# Tuning a nanobody against a lettuce phytocyanin domain

The target, a phytocyanin domain-containing protein from Lactuca: MAGFELNQAVVMIVMVAYMQFHTTVAKNTHVVGGPAGWTIPASGSHIYSSWAATKTFNVGDDLVFNFPTGKHTVAEVPLQGYDQCNTTDRARIYKTGPATITLTKSGTRHYICTFHCKMGQKLSVNVK

The starting binder, a nanobody (VHH): EVQLVESGGGLVQAGGSLRLSCVASGILLPNAVLAWYRQPPGNERDWVATIRGDVTAYADSVKGRFTVSRDNAKNTLYLQMNSLEPEDTATYYCWDFDRDIWGQGTLVTVSS

Predicted structure:
Amino acid sequence: MAGFELNQAVVMIVMVAYMQFHTTVAKNTHVVGGPAGWTIPASGSHIYSSWAATKTFNVGDDLVFNFPTGKHTVAEVPLQGYDQCNTTDRARIYKTGPATITLTKSGTRHYICTFHCKMGQKLSVNVK
Amino acid sequence: EVQLVESGGGLVQAGGSLRLSCVASGILLPNAVLAWYRQPPGNERDWVATIRGDVTAYADSVKGRFTVSRDNAKNTLYLQMNSLEPEDTATYYCWDFDRDIWGQGTLVTVSS
């Protein structure tokens, strides 16, 4: 009994140490929408909120927006622009697909297609 | 196979109006996403307006001047262009998003 309990404690210590070595931040690349890419969602669908709910986003990660150049855009916007489908005059608009955007700040980040935001082409992510 | 044909382009003076039509050779679905794009001379094709059902969206440069609409009975997409400016000079194309097909374009020239 003592030898078994000591072996269990050693295994738990090794597992905790192993987990601590694996807490270093690994950069992940997230393909927005998965196979559907960055497109106009079907009416009433929640493709991007459903996609985002399956993911964990960390500072340093990339978002990849796959779209044909010229047909869509992507821009990061504040919450008001996300809700109203507007950009500021100083917003960076990515017009060439695919577009890769690095998550440089934590908190809730919002992205729209400046053409089709009113058609549901928008994304919100929570970045840790 | 569906084809799209634009018409209604031409020469107009600044401040004038034109109505463009895009006629489909097949049935346009009532919920289809349809759009207008334009290509100014020597430039890339730019988005103008999109319609799906009653929902419309416009480029900032045309808001308040252009109106996109559709007539399902005639399988036709329209672009009403008012208060035209020389910067509106372009070849205008209609686009069926769901089928990913374009028309051949119609030239609009706005003289100052």
């Amino acid at each position: 009994m003592a030898g078994f309990e000591l072996n269990q404690a050693v295994v738990m210590i090794v597992m905790v140490a192993y987990m601590q070595f694996h807490t270093t931040v690994a950069k992940n690349t997230h393909v927005v929408g998965g196979p559907a890419g960055w497109t106009i969602p079907a009416s009433g669908s929640h493709i991007y909120s459903s996609w985002a709910a399956t993911k964990t986003f960390n500072v340093g990660d990339d978002l990849v927006f796959n779209f044909p150049t010229g047909k869509h855009t992507v821009a990061e916007v504040p919450l008001q622009g996300y809700d109203q489908c507007n950009t500021t005059d100083r917003a960076r608009i990515y017009k060439t697909g695919p577009a890769t955007i690095t998550l440089t700040k934590s908190g809730t980040r919002h992205y729209i297609c400046t053409f089709h935001c009113k058609m549901g082409q928008k994304l919100s992510v929570n970045v840790k | 196979e569906v084809q799209l044909v634009e018409s209604g382009g031409g020469l107009v003076q600044a401040g004038g109006s034109l109505r463009l039509s895009c006629v489909a050779s097949g049935i346009l679905l009532p919920n289809a996403v349809l759009a207008w794009y334009r290509q100014p001379p020597g430039n890339e094709r730019d988005w103008v307006a999109t319609i799906r059902g009653d929902v419309t969206a416009y480029a900032d440069s045309v808001k308040g001047r252009f109106t996109v609409s559709r007539d399902n009975a005639k399988n036709t997409l329209y672009l009403q262009m008012n208060s035209l400016e020389p910067e509106d000079t372009a070849t205008y194309y209609c686009w069926d998003f769901d089928r990913d097909i374009w028309g051949q374009g119609t030239l609009v020239t706005v003289s100052s």

The site combines target loops around Ile40, Lys71 and His116 with the helical residues Lys118 and Met119. The binder meets it with its three-dimensional surface of framework and recognition loops (CDRs), numbered here sequentially rather than by an antibody scheme. All structures and binding effects are model predictions, not experimental findings.

Each step makes one substitution in the binder and is compared with the best design so far, initially the starting sequence.

## CDR2 and CDR3 at the histidine and lysine

Problem 1. The binder's Thr50, in CDR2, hydrogen-bonds to the target's His116 and packs against both it and Met119. Which direction does predicted binding move with proline in place of Thr50?

Solution. Sharply downward. The model finds no reliable way to dock the variant. Proline has no hydroxyl to offer the histidine, and its ring may also distort the backbone.

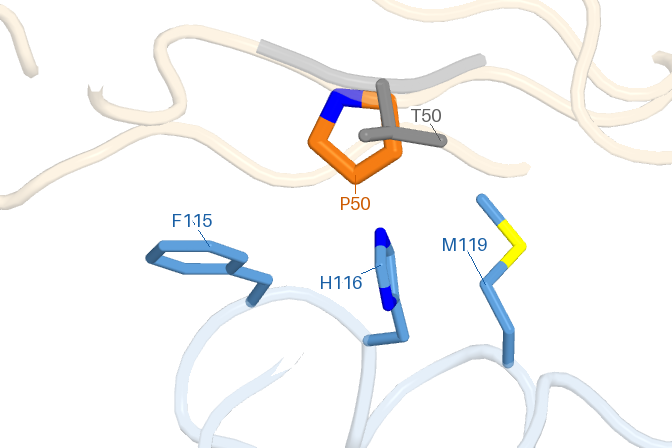
Proline in place of Thr50 near Phe115, His116 and Met119, with the old side chain gray, the new one orange and target residues blue. The close-ups each come from a single predicted structure, whose polar contacts are dashed; the description keeps to bonds found in a majority of the models.

Problem 2. Asp100, in the binder's CDR3, forms a salt bridge with the target's Lys71. Is the binder with glutamate in place of Asp100 predicted to be weaker or stronger?

Solution. Stronger, and Glu100 is carried forward, although it makes no lasting target contact. The binder's Phe97 gains packing against the target's Lys71 and His116, and its Tyr37 shifts a backbone hydrogen bond from the target's Lys71 to Gly70. The binder's Val33 leaves the target's Ile40. The new packing plausibly outweighs the lost salt bridge.

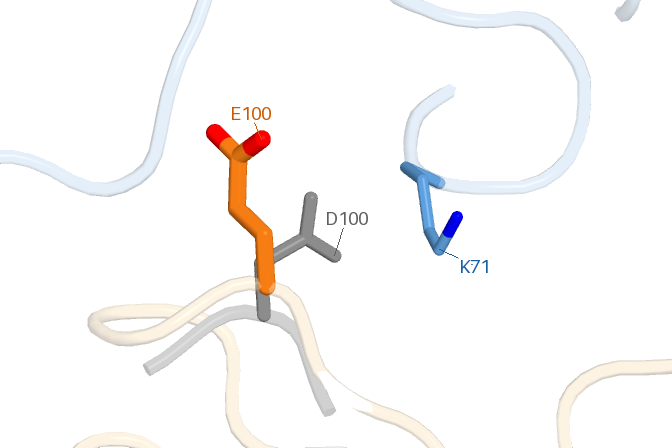
Glutamate in place of Asp100, shown with the target's Lys71.

## CDR2 around the target's Met119

Problem 3. The binder's Arg52, in CDR2, hydrogen-bonds to the backbone of the target's Pro41 and rests against Ser43 and Met119. Describe the change in predicted affinity with glutamine in place of Arg52.

Solution. Predicted affinity falls steeply. Glutamine only grazes the target's Ile40 and Met119, and the binder's Tyr37 loses its bond to Gly70. Glutamine can donate hydrogen bonds but probably lacks the reach.

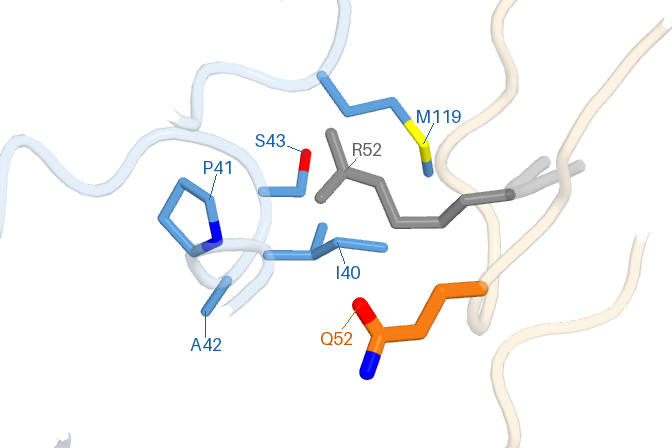
Glutamine in place of Arg52, beside the target's Ile40, Pro41, Ser43 and Met119.

Problem 4. Ala57, in the binder's CDR2, just brushes the target's Phe115 and Met119. Will methionine in place of Ala57 let the binder engage the target more strongly in the model?

Solution. No, far less strongly, and no dependable complex emerges. A light contact need not mean spare room: methionine may crowd a gap that suits a methyl group.

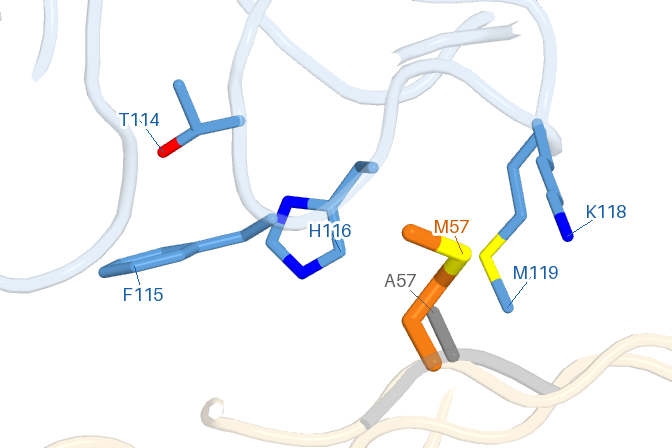
Methionine in place of Ala57, near the target's Phe115 and Met119.

Problem 5. The binder's Arg52 spans the target's Pro41, Ser43 and Met119. Which way does predicted binding move with valine in place of Arg52?

Solution. Far downward, with the binding mode left uncertain. Valine is short and its side chain cannot hydrogen-bond, so it presumably fails to bridge the loop and the helix.

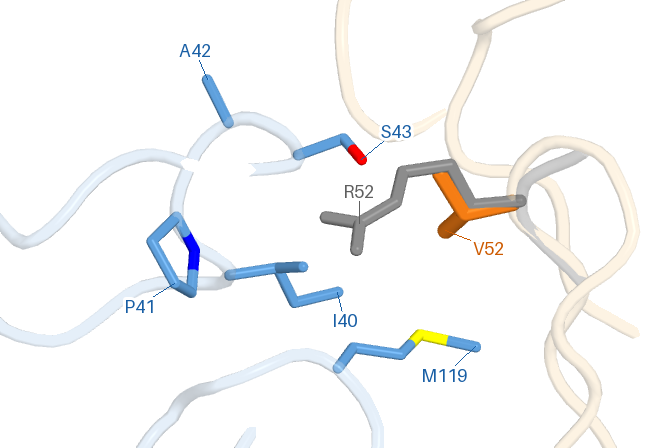
Valine in place of Arg52, laid onto the earlier design's pose by the target's Pro41, Ser43 and Met119.

## The aromatic ring in CDR3

Problem 6. The binder's Phe97 packs against the target's Ile40, Lys71, His72 and His116. Is predicted binding weaker or stronger with alanine in place of Phe97?

Solution. Much weaker. Alanine keeps no steady contact. The binder's Val33 returns to the target's Ile40, and its Tyr37 bonds to the Lys71 backbone instead of Gly70, as at the start. The ring seems to hold several target loops against the binder at once.

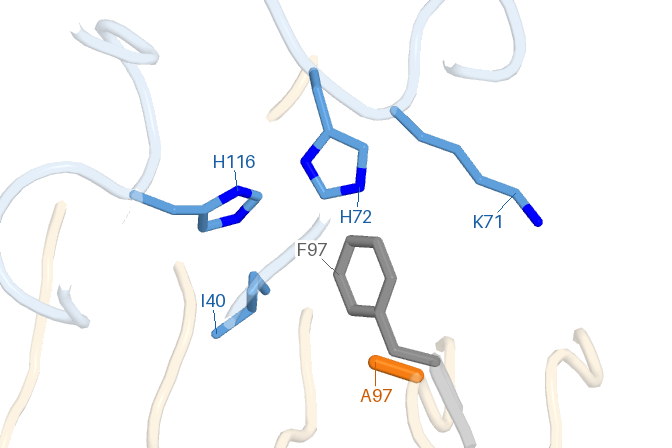
Alanine in place of Phe97, among the target's Ile40, Lys71, His72 and His116.

## CDR2 along the helical edge

Problem 7. Val55, in the binder's CDR2, lies against the target's Lys118 and Met119. Describe what happens to predicted affinity with glutamate in place of Val55.

Solution. It drops a long way. Glutamate makes only glancing contact with the target's Ser43, Lys118 and Met119, and no salt bridge appears. The position likely needs nonpolar packing more than a charge to match the lysine.

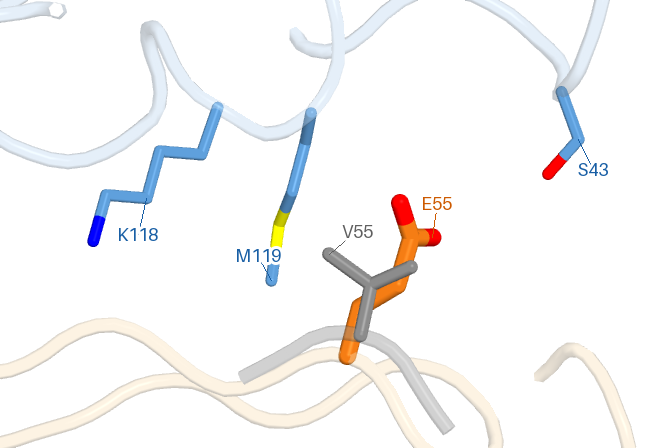
Glutamate in place of Val55, near the target's Ser43, Lys118 and Met119.

Problem 8. The binder's Ile51, also in CDR2, has only marginal contact with the target's Met119. Is leucine in place of Ile51 expected to make the binder engage more strongly?

Solution. No, about as strongly, so Ile51 stays. Leucine grazes the same methionine. Exchanging these similarly sized nonpolar residues apparently changes little that the target encounters.

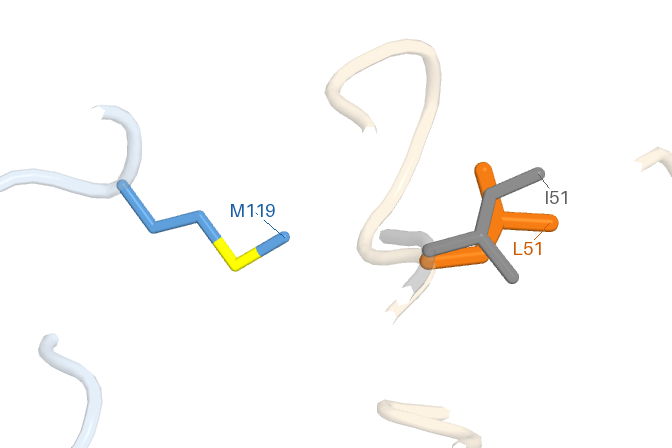
Leucine in place of Ile51, with the target's Met119.

Problem 9. The binder's Ile51 still sits at the fringe of the target's Met119. Which direction does computed binding move with tyrosine in place of Ile51?

Solution. Upward, and Tyr51 joins Glu100 in the best design so far. Tyrosine itself only skims Met119. Elsewhere, the binder's Asp54 gains a hydrogen bond to the target's Ser43, while its framework Lys63 comes near the target's Lys118, a potentially repulsive pairing. The larger ring may help indirectly by adjusting how CDR2 sits.

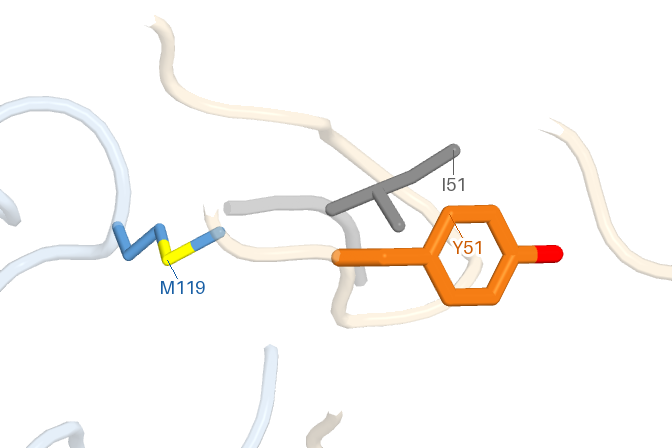
Tyrosine in place of Ile51, with the target's Met119.

## CDR3 and CDR2 against the target's loops

Problem 10. The binder's Phe97 touches the target's Ile40, Lys71, His72 and His116. Weaker or stronger in the model: the binder with valine in place of Phe97?

Solution. Weaker by a wide margin, with no trustworthy docked arrangement. Valine is nonpolar but probably too small to cover the ring's partners.

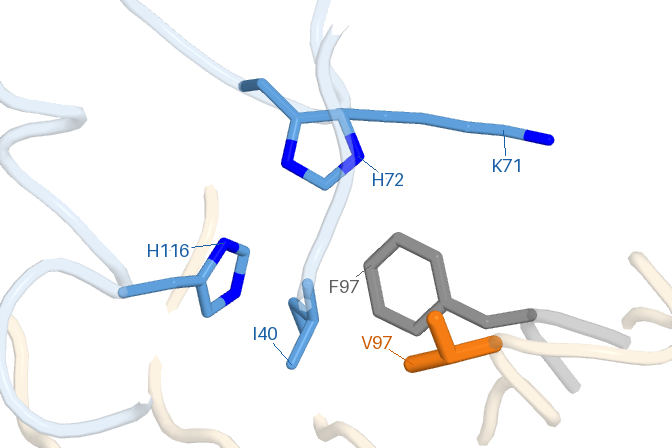
Valine in place of Phe97, near the target's Ile40, Lys71, His72 and His116.

Problem 11. The ring of the binder's Phe97 lies between the target's Ile40 and its Lys71, His72 and His116. How does predicted affinity change with methionine in place of Phe97?

Solution. It falls heavily. Methionine packs against Ile40 alone. A long, flexible nonpolar chain appears to be a poor substitute for a broad, flat ring.

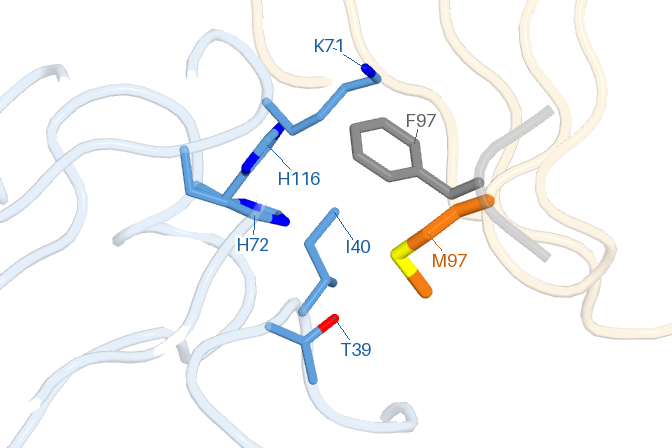
Methionine in place of Phe97, shown with the target's Ile40, Lys71, His72 and His116.

Problem 12. Asp54, in the binder's CDR2, now hydrogen-bonds to the target's Ser43. Will serine in place of Asp54 strengthen predicted binding?

Solution. No, it weakens it greatly, and the model cannot place the binder with confidence. Serine is shorter and uncharged, so it may be a poorer partner for Ser43. It could also alter the shape of CDR2.

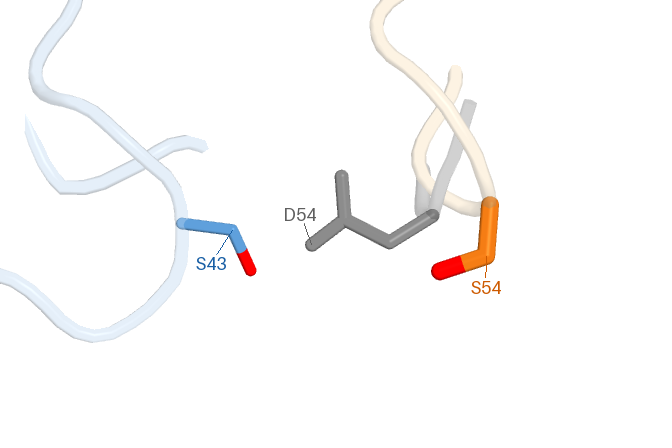
Serine in place of Asp54, laid onto the earlier design's pose beside the target's Ser43.

Problem 13. The binder's Phe97 rests on the target's Ile40, Lys71 and histidines 72 and 116. Where does predicted binding go with glutamine in place of Phe97?

Solution. Steeply downward, leaving no convincing complex. An amide could in principle hydrogen-bond to histidine, but this spot seems to depend on aromatic packing.

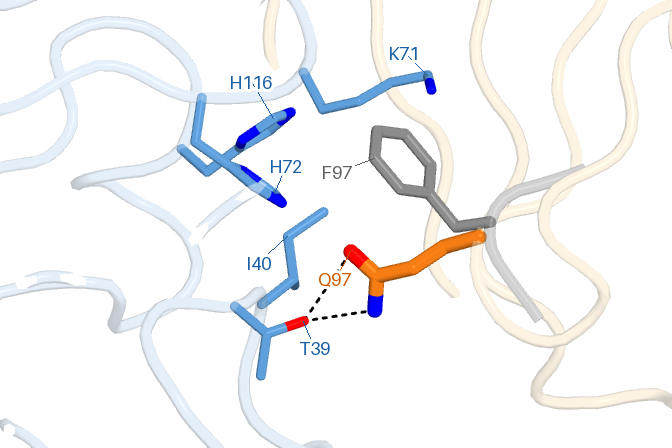
Glutamine in place of Phe97, among the target's Ile40, Lys71, His72 and His116.

## CDR2 between loop and helix

Problem 14. The binder's Arg52 now hydrogen-bonds to the backbones of the target's Pro41 and Met119, and packs against Ser43 and Met119. Is the binder with leucine in place of Arg52 expected to be weaker or stronger?

Solution. Much weaker, and its position on the target is unresolved. Leucine might mimic part of arginine's nonpolar stem, but it has nothing to donate to backbone carbonyls.

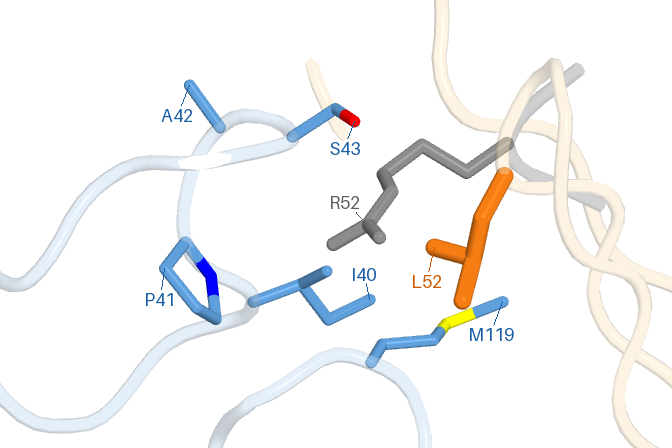
Leucine in place of Arg52, laid onto the earlier design's pose near the target's Pro41, Ser43 and Met119.

Problem 15. The binder's Thr50 keeps its hydrogen bond to the target's His116 and its packing against His116 and Met119. Describe the change in predicted affinity with aspartate in place of Thr50.

Solution. Predicted affinity falls sharply, and no credible binding mode remains. Aspartate can accept a hydrogen bond, but burying its charge beside methionine is probably costly. Together with the proline result, this suggests a need for threonine's neutral hydroxyl and compact shape.

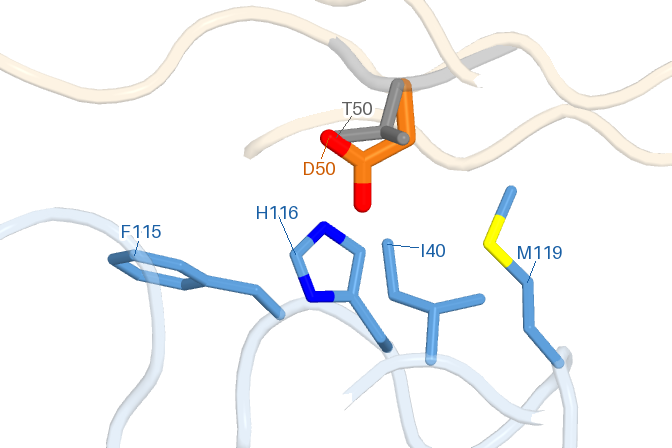
Aspartate in place of Thr50, laid onto the earlier design's pose by the target's His116 and Met119.

Problem 16. The binder's Arg52 links the backbones of the target's Pro41 and Met119 while leaning on Ser43. Will serine in place of Arg52 let the binder engage more strongly in the model?

Solution. No, far less strongly, and the docking is again uncertain. Serine is polar but very short. All the replacements tried here suggest that both length and a hydrogen-donating tip matter.

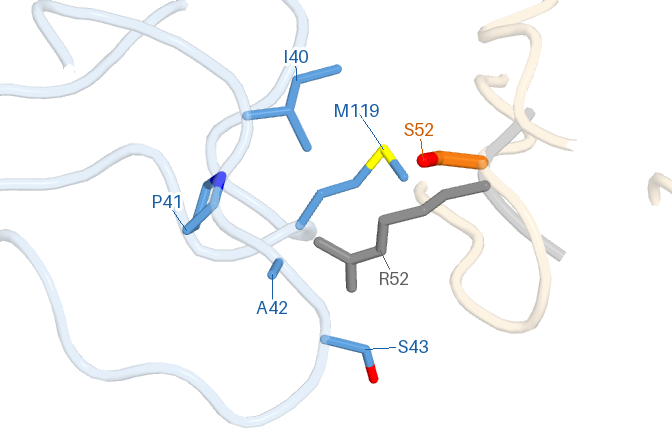
Serine in place of Arg52, near the target's Pro41, Ser43 and Met119.

## The whole interface

The best design overall has tyrosine in place of Ile51 and glutamate in place of Asp100. It is predicted to bind far better than the starting nanobody, with a confidently modelled interface.

Its sequence: EVQLVESGGGLVQAGGSLRLSCVASGILLPNAVLAWYRQPPGNERDWVATYRGDVTAYADSVKGRFTVSRDNAKNTLYLQMNSLEPEDTATYYCWDFDREIWGQGTLVTVSS

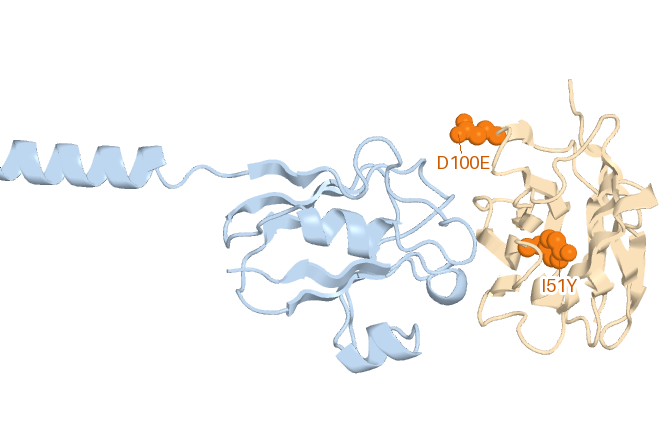
The final complex, with the target pale blue, the binder pale orange and the Tyr51 and Glu100 side chains as orange spheres.

In CDR2, the predictions favor threonine at position 50 for the target's His116 and Met119, and arginine at 52 for the Pro41 and Met119 backbones. They also favor aspartate at 54 for the target's Ser43, nonpolar valine at 55 against Met119, and small alanine at 57. In CDR3, they favor phenylalanine at 97, covering the target's Ile40, Lys71, His72 and His116. Tyr51 and Glu100 appear to help through contacts made by other residues.

The binder's Tyr37 bonds to the target's Gly70 backbone, its Trp47 packs against Phe115, and its Trp95 and Trp102 pack against Lys71. These positions were never varied, so their importance is untested.

The predictions argue against shortening Arg52 or Asp54, removing the ring at 97, adding bulk at 57, placing proline at 50, or putting an acidic side chain at 50 or 55.